Interviewer: How does a nanobody grip a site where a run of acidic side chains lies beside strands bearing hydrophobic and basic ones? That is the problem posed by this face of the plasmid maintenance system killer protein.

The target sequence is: MRIVFADDDLALIETDEAGTTRLPVGVIKSARRKLTLLRAAIDDRSLRNWKSLHYEKLRGDRESQRSIRLNDQYRMVFELDEETEPQTVTILKIEDYH

The starting nanobody is: EVQLVESGGGVVQPGRSLRLSCAASGFPFSSANMHWVRQAPGKGLEWIGNIYVDGYTKYNPSLKSLVTISRDDSTNTLYLQMNSLRAEDTAIYYCARLRYDPSKPNYWGKGTLVTVSS

Predicted starting complex, target first:
């Protein structure tokens, strides 16, 4: 799937300027691995099949949003556009989900 | 100092096309997602669409067939192409750098007026 970032500062995660995100190093490393998996994925079913991602839809006012876990404290939140070829993932933010 | 300066507005006849430009300075334009927003007289702001750093675009579904956003990173310029203009497209058109994170600053141009009138 194609990846774009809603905040262009988050795109720095995959560059030598990732430290400017002020995220913990472990979170940055996990995010890079998960972005690689998102790029390799074809669709929503691919994500659901990868149990280690803990892929889920969010609830309430965030029902259009999906998440995957980065670690026990942080998750990556995104939207999926299934109308594009390849499908497009928009990374919205990385947040503490507790 | 961040500056966004729109141009290309004016009076245009219904059914015609118009291309707006936005000259950007004071930030790394090639590393920024950019937006177009409009405000019709007496109405609220209406998001038109955005363009990502890699050229991928998203549009307001109600405008998707009528507009095209492009960018030229060599000239730090954002463009809005509008087709088949109607009277309801009369508005001030703003170029903007909008952030998804509300704790981060947004930047807006001063706007350019487009009047669709016979």
């Amino acid at each position: 799937m194609r990846i774009v970032f809603a905040d262009d500062d988050l795109a720095l995660i995959e560059t030598d300027e990732a430290g400017t995100t002020r995220l913990p190093v472990g979170v940055i490393k996990s995010a890079r691995r998960k972005l690689t998996l998102l790029r390799a994925a074809i669709d929503d079913r691919s994500l659901r099949n990868w149990k280690s991602l803990h892929y889920e839809k969010l609830r309430g006012d965030r029902e259009s949003q999906r998440s995957i876990r980065l670690n026990d404290q942080y998750r990556m939140v995104f939207e999926l556009d299934e109308e594009t070829e390849p499908q497009t993932v928009t990374i919205l933010k990385i947040e503490d989900y507790h | 100092e961040v500056q966004l300066v729109e141009s290309g507005g004016g009076v245009v006849q219904p059914g015609r096309s118009l291309r707006l430009s936005c000259a950007a300075s004071g930030f790394p334009f090639s590393s920024a997602n950019m937006h177009w927003v409009r405000q019709a007289p007496g109405k609220g702001l209406e998001w038109i669409g955005n363009i990502y750093v890699d050229g991928y675009t998203k549009y307001n579904p109600s405008l998707k067939s009528l507009v095209t956003i492009s960018r030229d990173d060599s000239t730090n310029t954002l463009y809005l192409q509008m087709n088949s203009l109607r009277a309801e497209d009369t508005a001030i058109y703003y170029c903007a750098r909008l952030r998804y994170d509300p704790s981060k600053p947004n930047y807006w141009g001063k706007g350019t007026l487009v009047t669709v009138s016979s």

Designer: It has to pair charges and cover nonpolar surface at once. The structures here, and every verdict on binding, come from computation rather than measurement. Each design is made from the template, the best sequence so far.

Interviewer: Take N33->R in CDR1. The asparagine hydrogen-bonds to the backbone of target F5 and A6, and through its own backbone to target D8.

Designer: Predicted affinity stays about level, and the template stands. Arginine lies against target A6 and bonds to its backbone, but loses the other bonds. Binder R99 gains a salt bridge to target D8 while binder K58 lets go of target T90, so gains and losses may cancel.

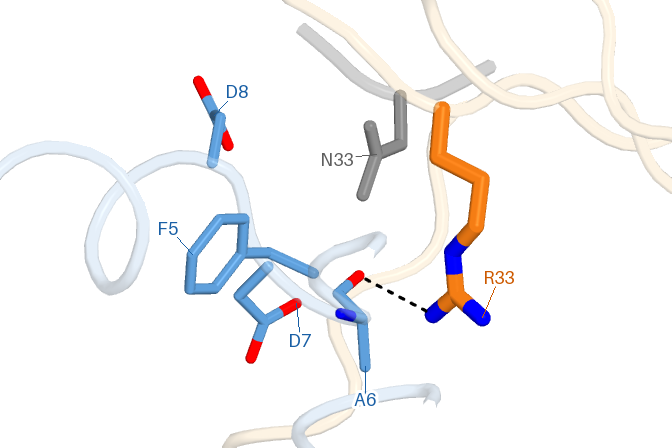
N33->R, with the old side chain gray, the new one orange, and target F5, A6, D7 and D8 blue. Each close-up shows one of several predicted models, with close polar atoms joined by dashes; the text counts only contacts that most of the models share.

Interviewer: What about N33->W + R97->Y? Besides that asparagine, it replaces a CDR3 arginine salt-bridged to target D8.

Designer: Predicted affinity falls sharply, and no reliable binding arrangement emerges. Added bulk or lost charge pairing could be responsible.

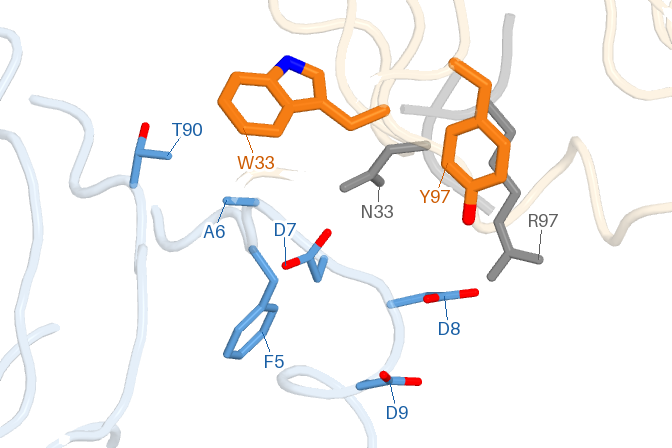
N33->W + R97->Y near target F5, A6, D7, D8 and D9.

Interviewer: And R97->Y + Y100->K? Y100, also in CDR3, rests on target A6, L92 and K93, hydrogen-bonds to target Q65, and bonds through its backbone to target D7.

Designer: There is a large fall in predicted affinity, with the binder's placement uncertain. The charge and the ring trade places, and presumably neither can do its job from the other's position.

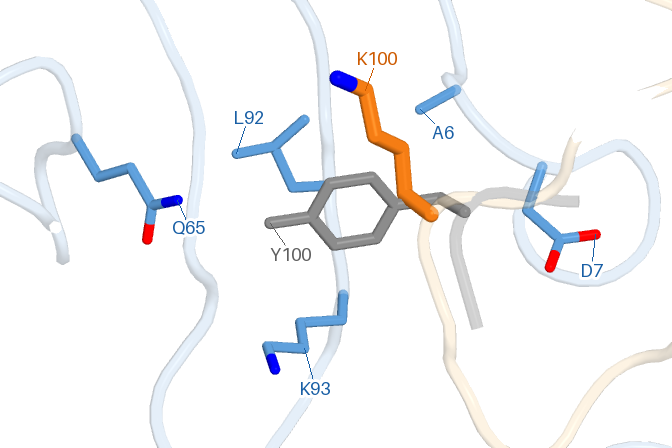
Y100->K beside target A6, D7, Q65, L92 and K93.

Interviewer: Y56->G + Y100->R replaces that tyrosine and one in CDR2, which lies against target R2, V4 and T88 and hydrogen-bonds to target D81.

Designer: Predicted affinity drops steeply, leaving no trustworthy model of the complex. Removing both rings probably sacrifices too much packing, though their shares cannot be separated.

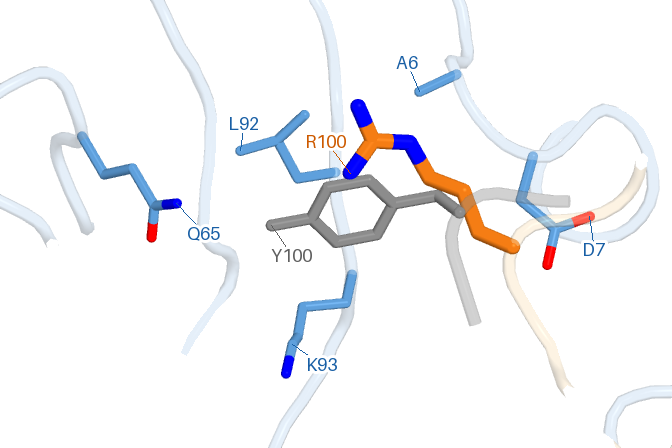
Y100->R beside target A6, D7, Q65, L92 and K93.

Interviewer: In CDR3, R99 forms salt bridges with target D7 and D9. What does R99->Y do?

Designer: Predicted affinity rises, and this becomes the template. The tyrosine settles against target D7, although binder N33 loses its backbone bond to target D8. A ring may cover this spot at less cost than a flexible arginine, which must shed water and be held still. Facing acidic residues does not always call for positive charge.

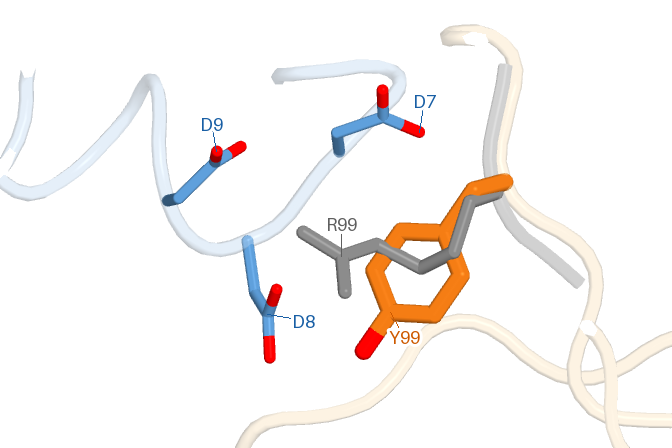
R99->Y next to target D7, D8 and D9.

Interviewer: In the same loop, K104 forms a salt bridge with target D9. What does K104->N do?

Designer: It sends predicted affinity far down, and the binder cannot be placed with confidence. Short, neutral asparagine probably cannot replace that bridge, which may matter more now that binder position 99 is uncharged.

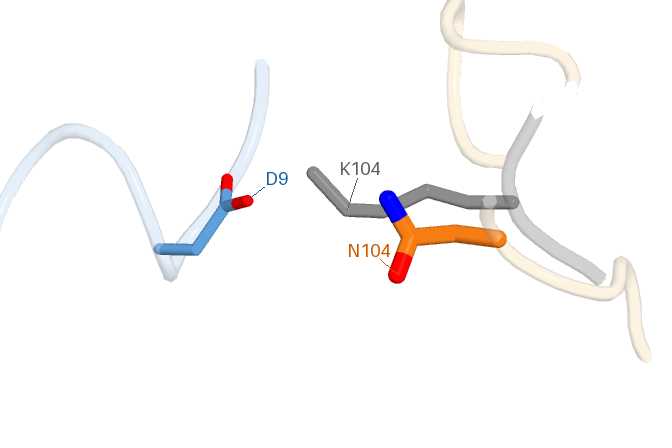
K104->N laid onto the earlier design's pose, near target D9.

Interviewer: Consider D54->N + S103->L. D54 in CDR2 has a salt bridge and a backbone hydrogen bond to target R2, while S103 in CDR3 makes no lasting contact.

Designer: The pair raises predicted affinity, and both replacements enter the template. N54 only grazes target I3 and V4, and L103 has no steady partner. Binder N33 regains its bond to target D8 and packs there, binder Y56 shifts its hydrogen bond from target D81 to T88, and binder Y100 loses its packing with target A6. The interface may settle better overall, but neither replacement can claim the credit alone.

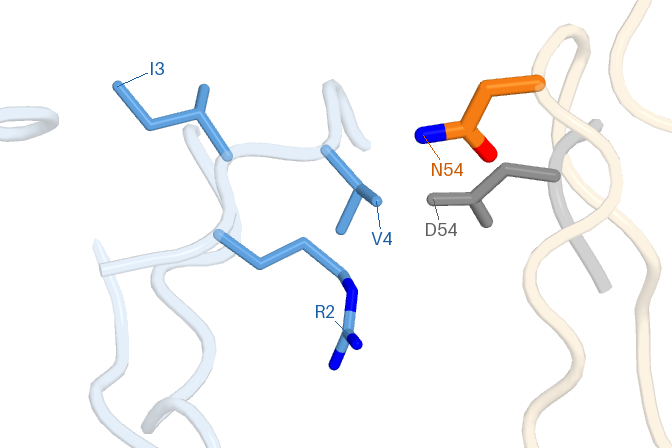
D54->N near target R2, I3 and V4.

Interviewer: How about R97->Q by itself, at the salt bridge to target D8?

Designer: Predicted affinity falls a long way. Glutamine scarcely reaches target D8, and binder N33 stops packing there. This single replacement suggests that the position needs arginine's charge, its reach, or both.

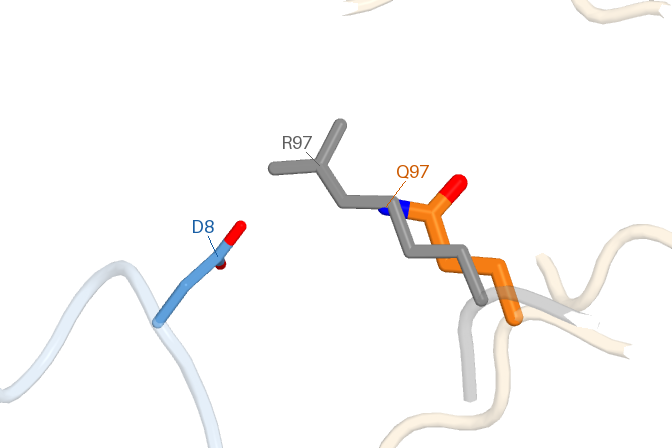
R97->Q beside target D8.

Interviewer: Now D101->N + K104->R, in CDR3. D101 bonds through its backbone to target D7, bringing like charges close, and K104 by now bridges target D7 and D9 and leans on D9.

Designer: Predicted affinity hardly moves, so neither is kept. N101 retains the backbone bond without the repulsion, while R104 bridges only target D9. Binder Y100 gains packing on target K93 as binder N33 loses it on target D8. These shifts may balance, or each may be small.

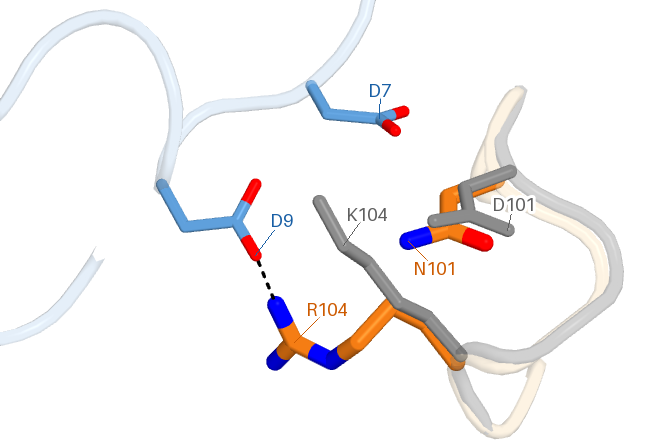
D101->N + K104->R with target D7 and D9.

Interviewer: S31 in CDR1 just brushes target D8. What happens with S31->D?

Designer: Predicted affinity falls. The aspartate's contact is equally marginal, and binder N33 loses its packing on target D8. Extra negative charge near an acidic patch is a plausible cause.

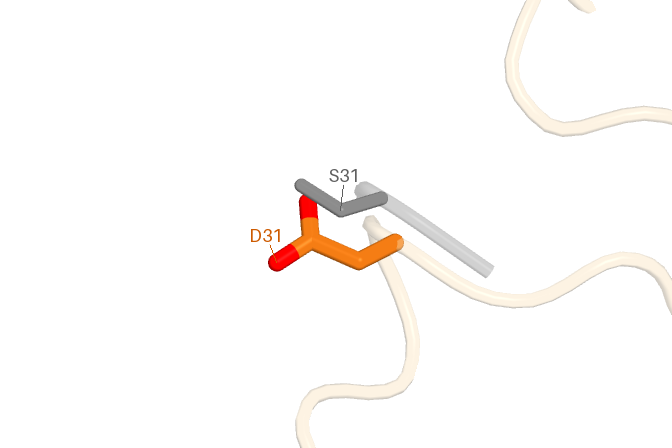
S31->D, with no target residue close enough to be drawn.

Interviewer: And Y52->M, where a CDR2 ring sits against target V4 and F5?

Designer: The loss in predicted affinity is large. Methionine merely skims target V4, F5, A6 and T90, and binder Y56 loses its bond to target T88. Hydrophobic character alone seems insufficient without tyrosine's shape.

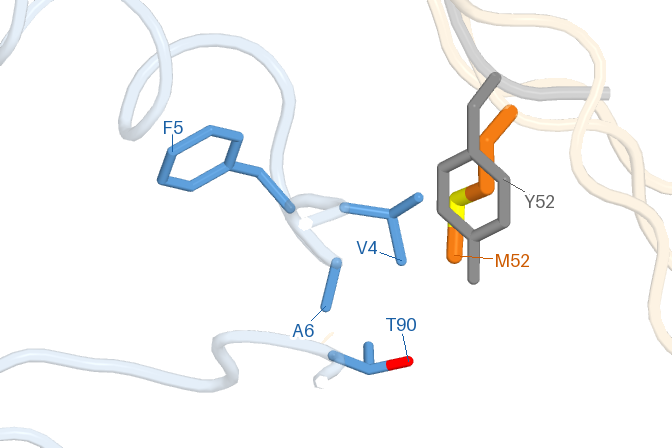
Y52->M among target V4, F5, A6 and T90.

Interviewer: D101->Y + K104->H returns to the residues facing target D7 and D9. How does it fare?

Designer: Predicted affinity plunges, with no dependable structure to inspect. Histidine is mostly neutral and probably a poor salt-bridge partner, though the bulky tyrosine could also disturb the loop.

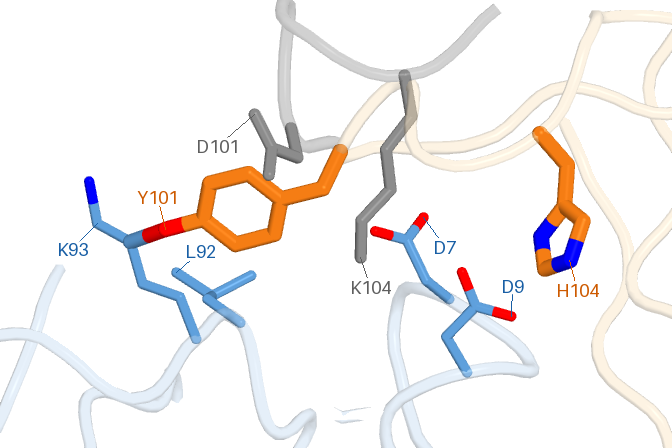
D101->Y + K104->H near target D7, D9, L92 and K93.

Interviewer: What of Y52->W + D101->T, changing the ring on target V4 and F5 and the aspartate beside target D7?

Designer: Predicted affinity falls heavily, and the binding geometry is unresolved. Tryptophan may be too large, or branched threonine may reshape CDR3.

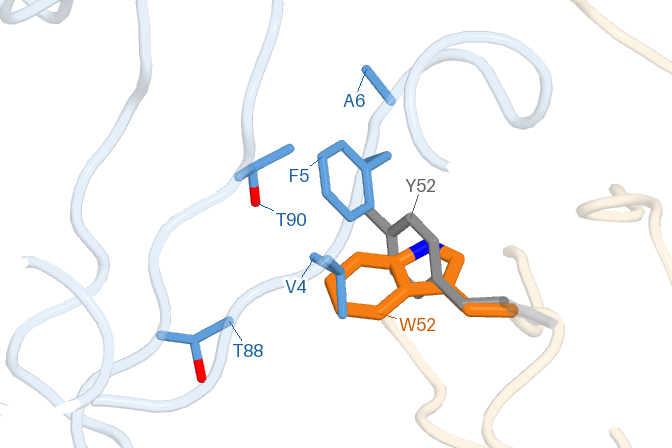
Y52->W laid onto the earlier design's pose, near target V4, F5, A6, T88 and T90.

Interviewer: Take F29->I + K104->R. F29 in CDR1 has no stable target contact, and K104 bridges target D7 and D9.

Designer: Here predicted affinity rises, giving a new template. I29 also lacks a stable contact, and R104 bridges target D9. Binder V53 and Y99 now press on target D8, and binder N54 bonds to the backbone of target I3, while binder Y56 leaves target T88. The loops may be seated differently. Since R104 brings no clear gain alongside N101, I29 may contribute, but neither replacement is tested alone.

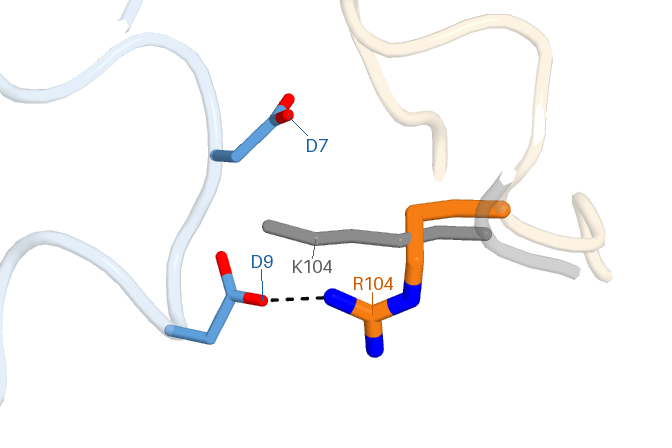
K104->R facing target D7 and D9.

Interviewer: R97->W + Y100->F alters the arginine bridging target D8 and the tyrosine touching target A6, D7, Q65 and L92. What follows?

Designer: A steep fall in predicted affinity. F100 keeps the packing and backbone bond but loses the bond to target Q65. W97 offers target D8 only a hydrogen bond, and binder N33 loses its hold on D8. The missing charge fits the other results at position 97, although the missing hydroxyl could matter too.

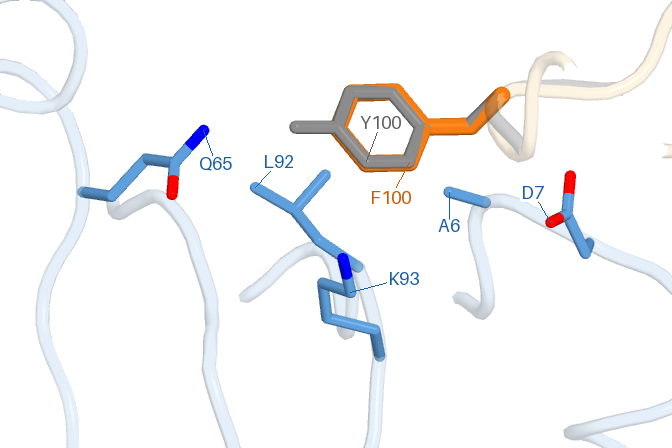
Y100->F beside target A6, D7, Q65, L92 and K93.

Interviewer: And T57->K, at a CDR2 position with no regular target partner?

Designer: Predicted affinity is essentially unchanged, and the template keeps threonine. Lysine finds no partner either, which likely explains the indifference.

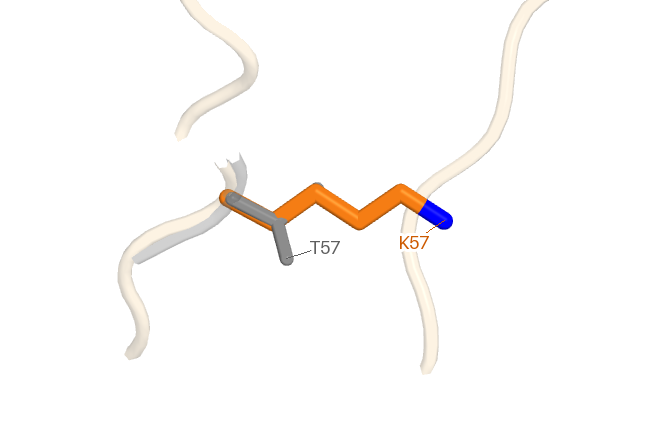
T57->K, with no target residue near enough to appear.

Interviewer: In Y56->W + L98->I, the tyrosine covers target R2 and V4, and the CDR3 leucine lightly touches target A6.

Designer: That lowers predicted affinity. W56 covers the same residues and I98 grazes target A6 and D7, but binder N54 loses its bond to target I3. The larger ring might nudge CDR2, though an effect of the isoleucine cannot be excluded.

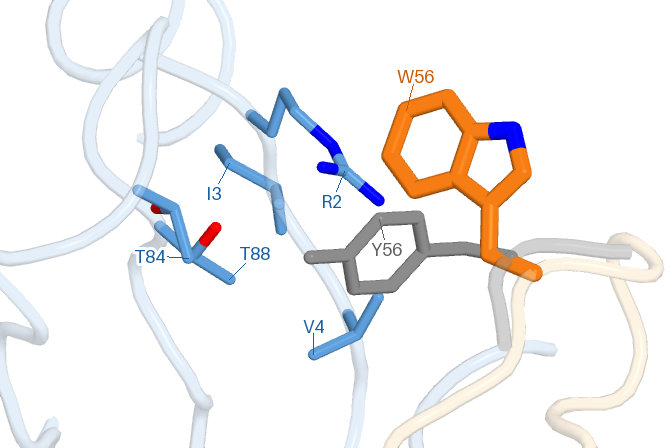
Y56->W near target R2, I3, V4, T84 and T88.

Interviewer: What does D101->N do alone, given the aspartate's backbone bond and like charge at target D7?

Designer: Predicted affinity holds steady, so D101 stays. Asparagine preserves the backbone bond and removes the charge, suggesting that the repulsion costs little.

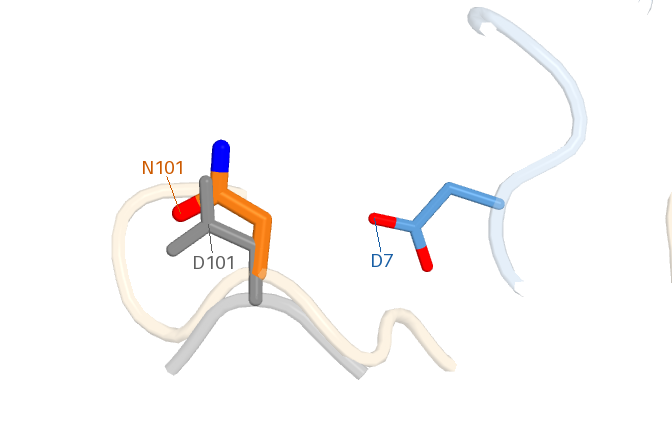
D101->N beside target D7.

Interviewer: And Y56->K + Y100->E? One ring rests on target R2 and V4, the other on target A6 and L92.

Designer: Predicted affinity falls drastically, and no convincing complex is modelled. Charged side chains probably substitute poorly for rings on these partly nonpolar surfaces.

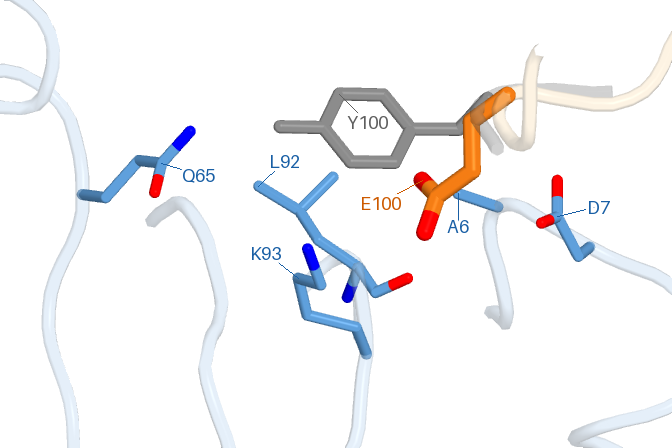
Y100->E laid onto the earlier design's pose, near target A6, D7, Q65, L92 and K93.

Interviewer: Which design comes out best overall?

Designer: The one carrying F29->I + D54->N + R99->Y + S103->L + K104->R. Its predicted affinity is far above the starting nanobody's, and its interface is modelled with confidence.

Its sequence is: EVQLVESGGGVVQPGRSLRLSCAASGFPISSANMHWVRQAPGKGLEWIGNIYVNGYTKYNPSLKSLVTISRDDSTNTLYLQMNSLRAEDTAIYYCARLYYDPLRPNYWGKGTLVTVSS

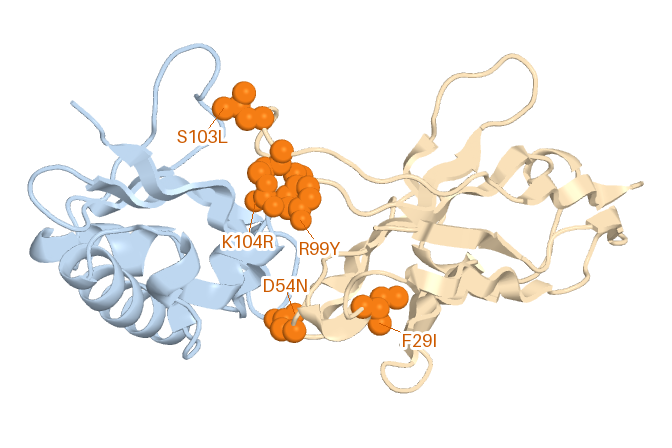
The whole final complex, target pale blue and binder pale orange, with side chains that differ from the start as orange spheres.

Interviewer: So what does this target want from a binder?

Designer: At the acidic patch, the predictions favor well-placed positive charges: binder R97 for target D8, and arginine or lysine at 104 for target D9. Position 99 does better as tyrosine, lying across target D7 and D8.

Along the strands, they favor tyrosines: binder Y52 on target V4 and F5, Y56 on target R2 and V4, and Y100 on target L92 and nearby A6. The evidence is most direct for Y52, since the other two change only in pairs. Binder N33 and N54 supply hydrogen bonds to the target's backbone, and position 101, which bonds through its own backbone, accepts aspartate or asparagine.

The predictions argue against neutralizing binder positions 97 or 104, adding an acid at 31, or trading the tyrosines at 52, 56 and 100 for other side chains, where even designs that keep a ring fare worse.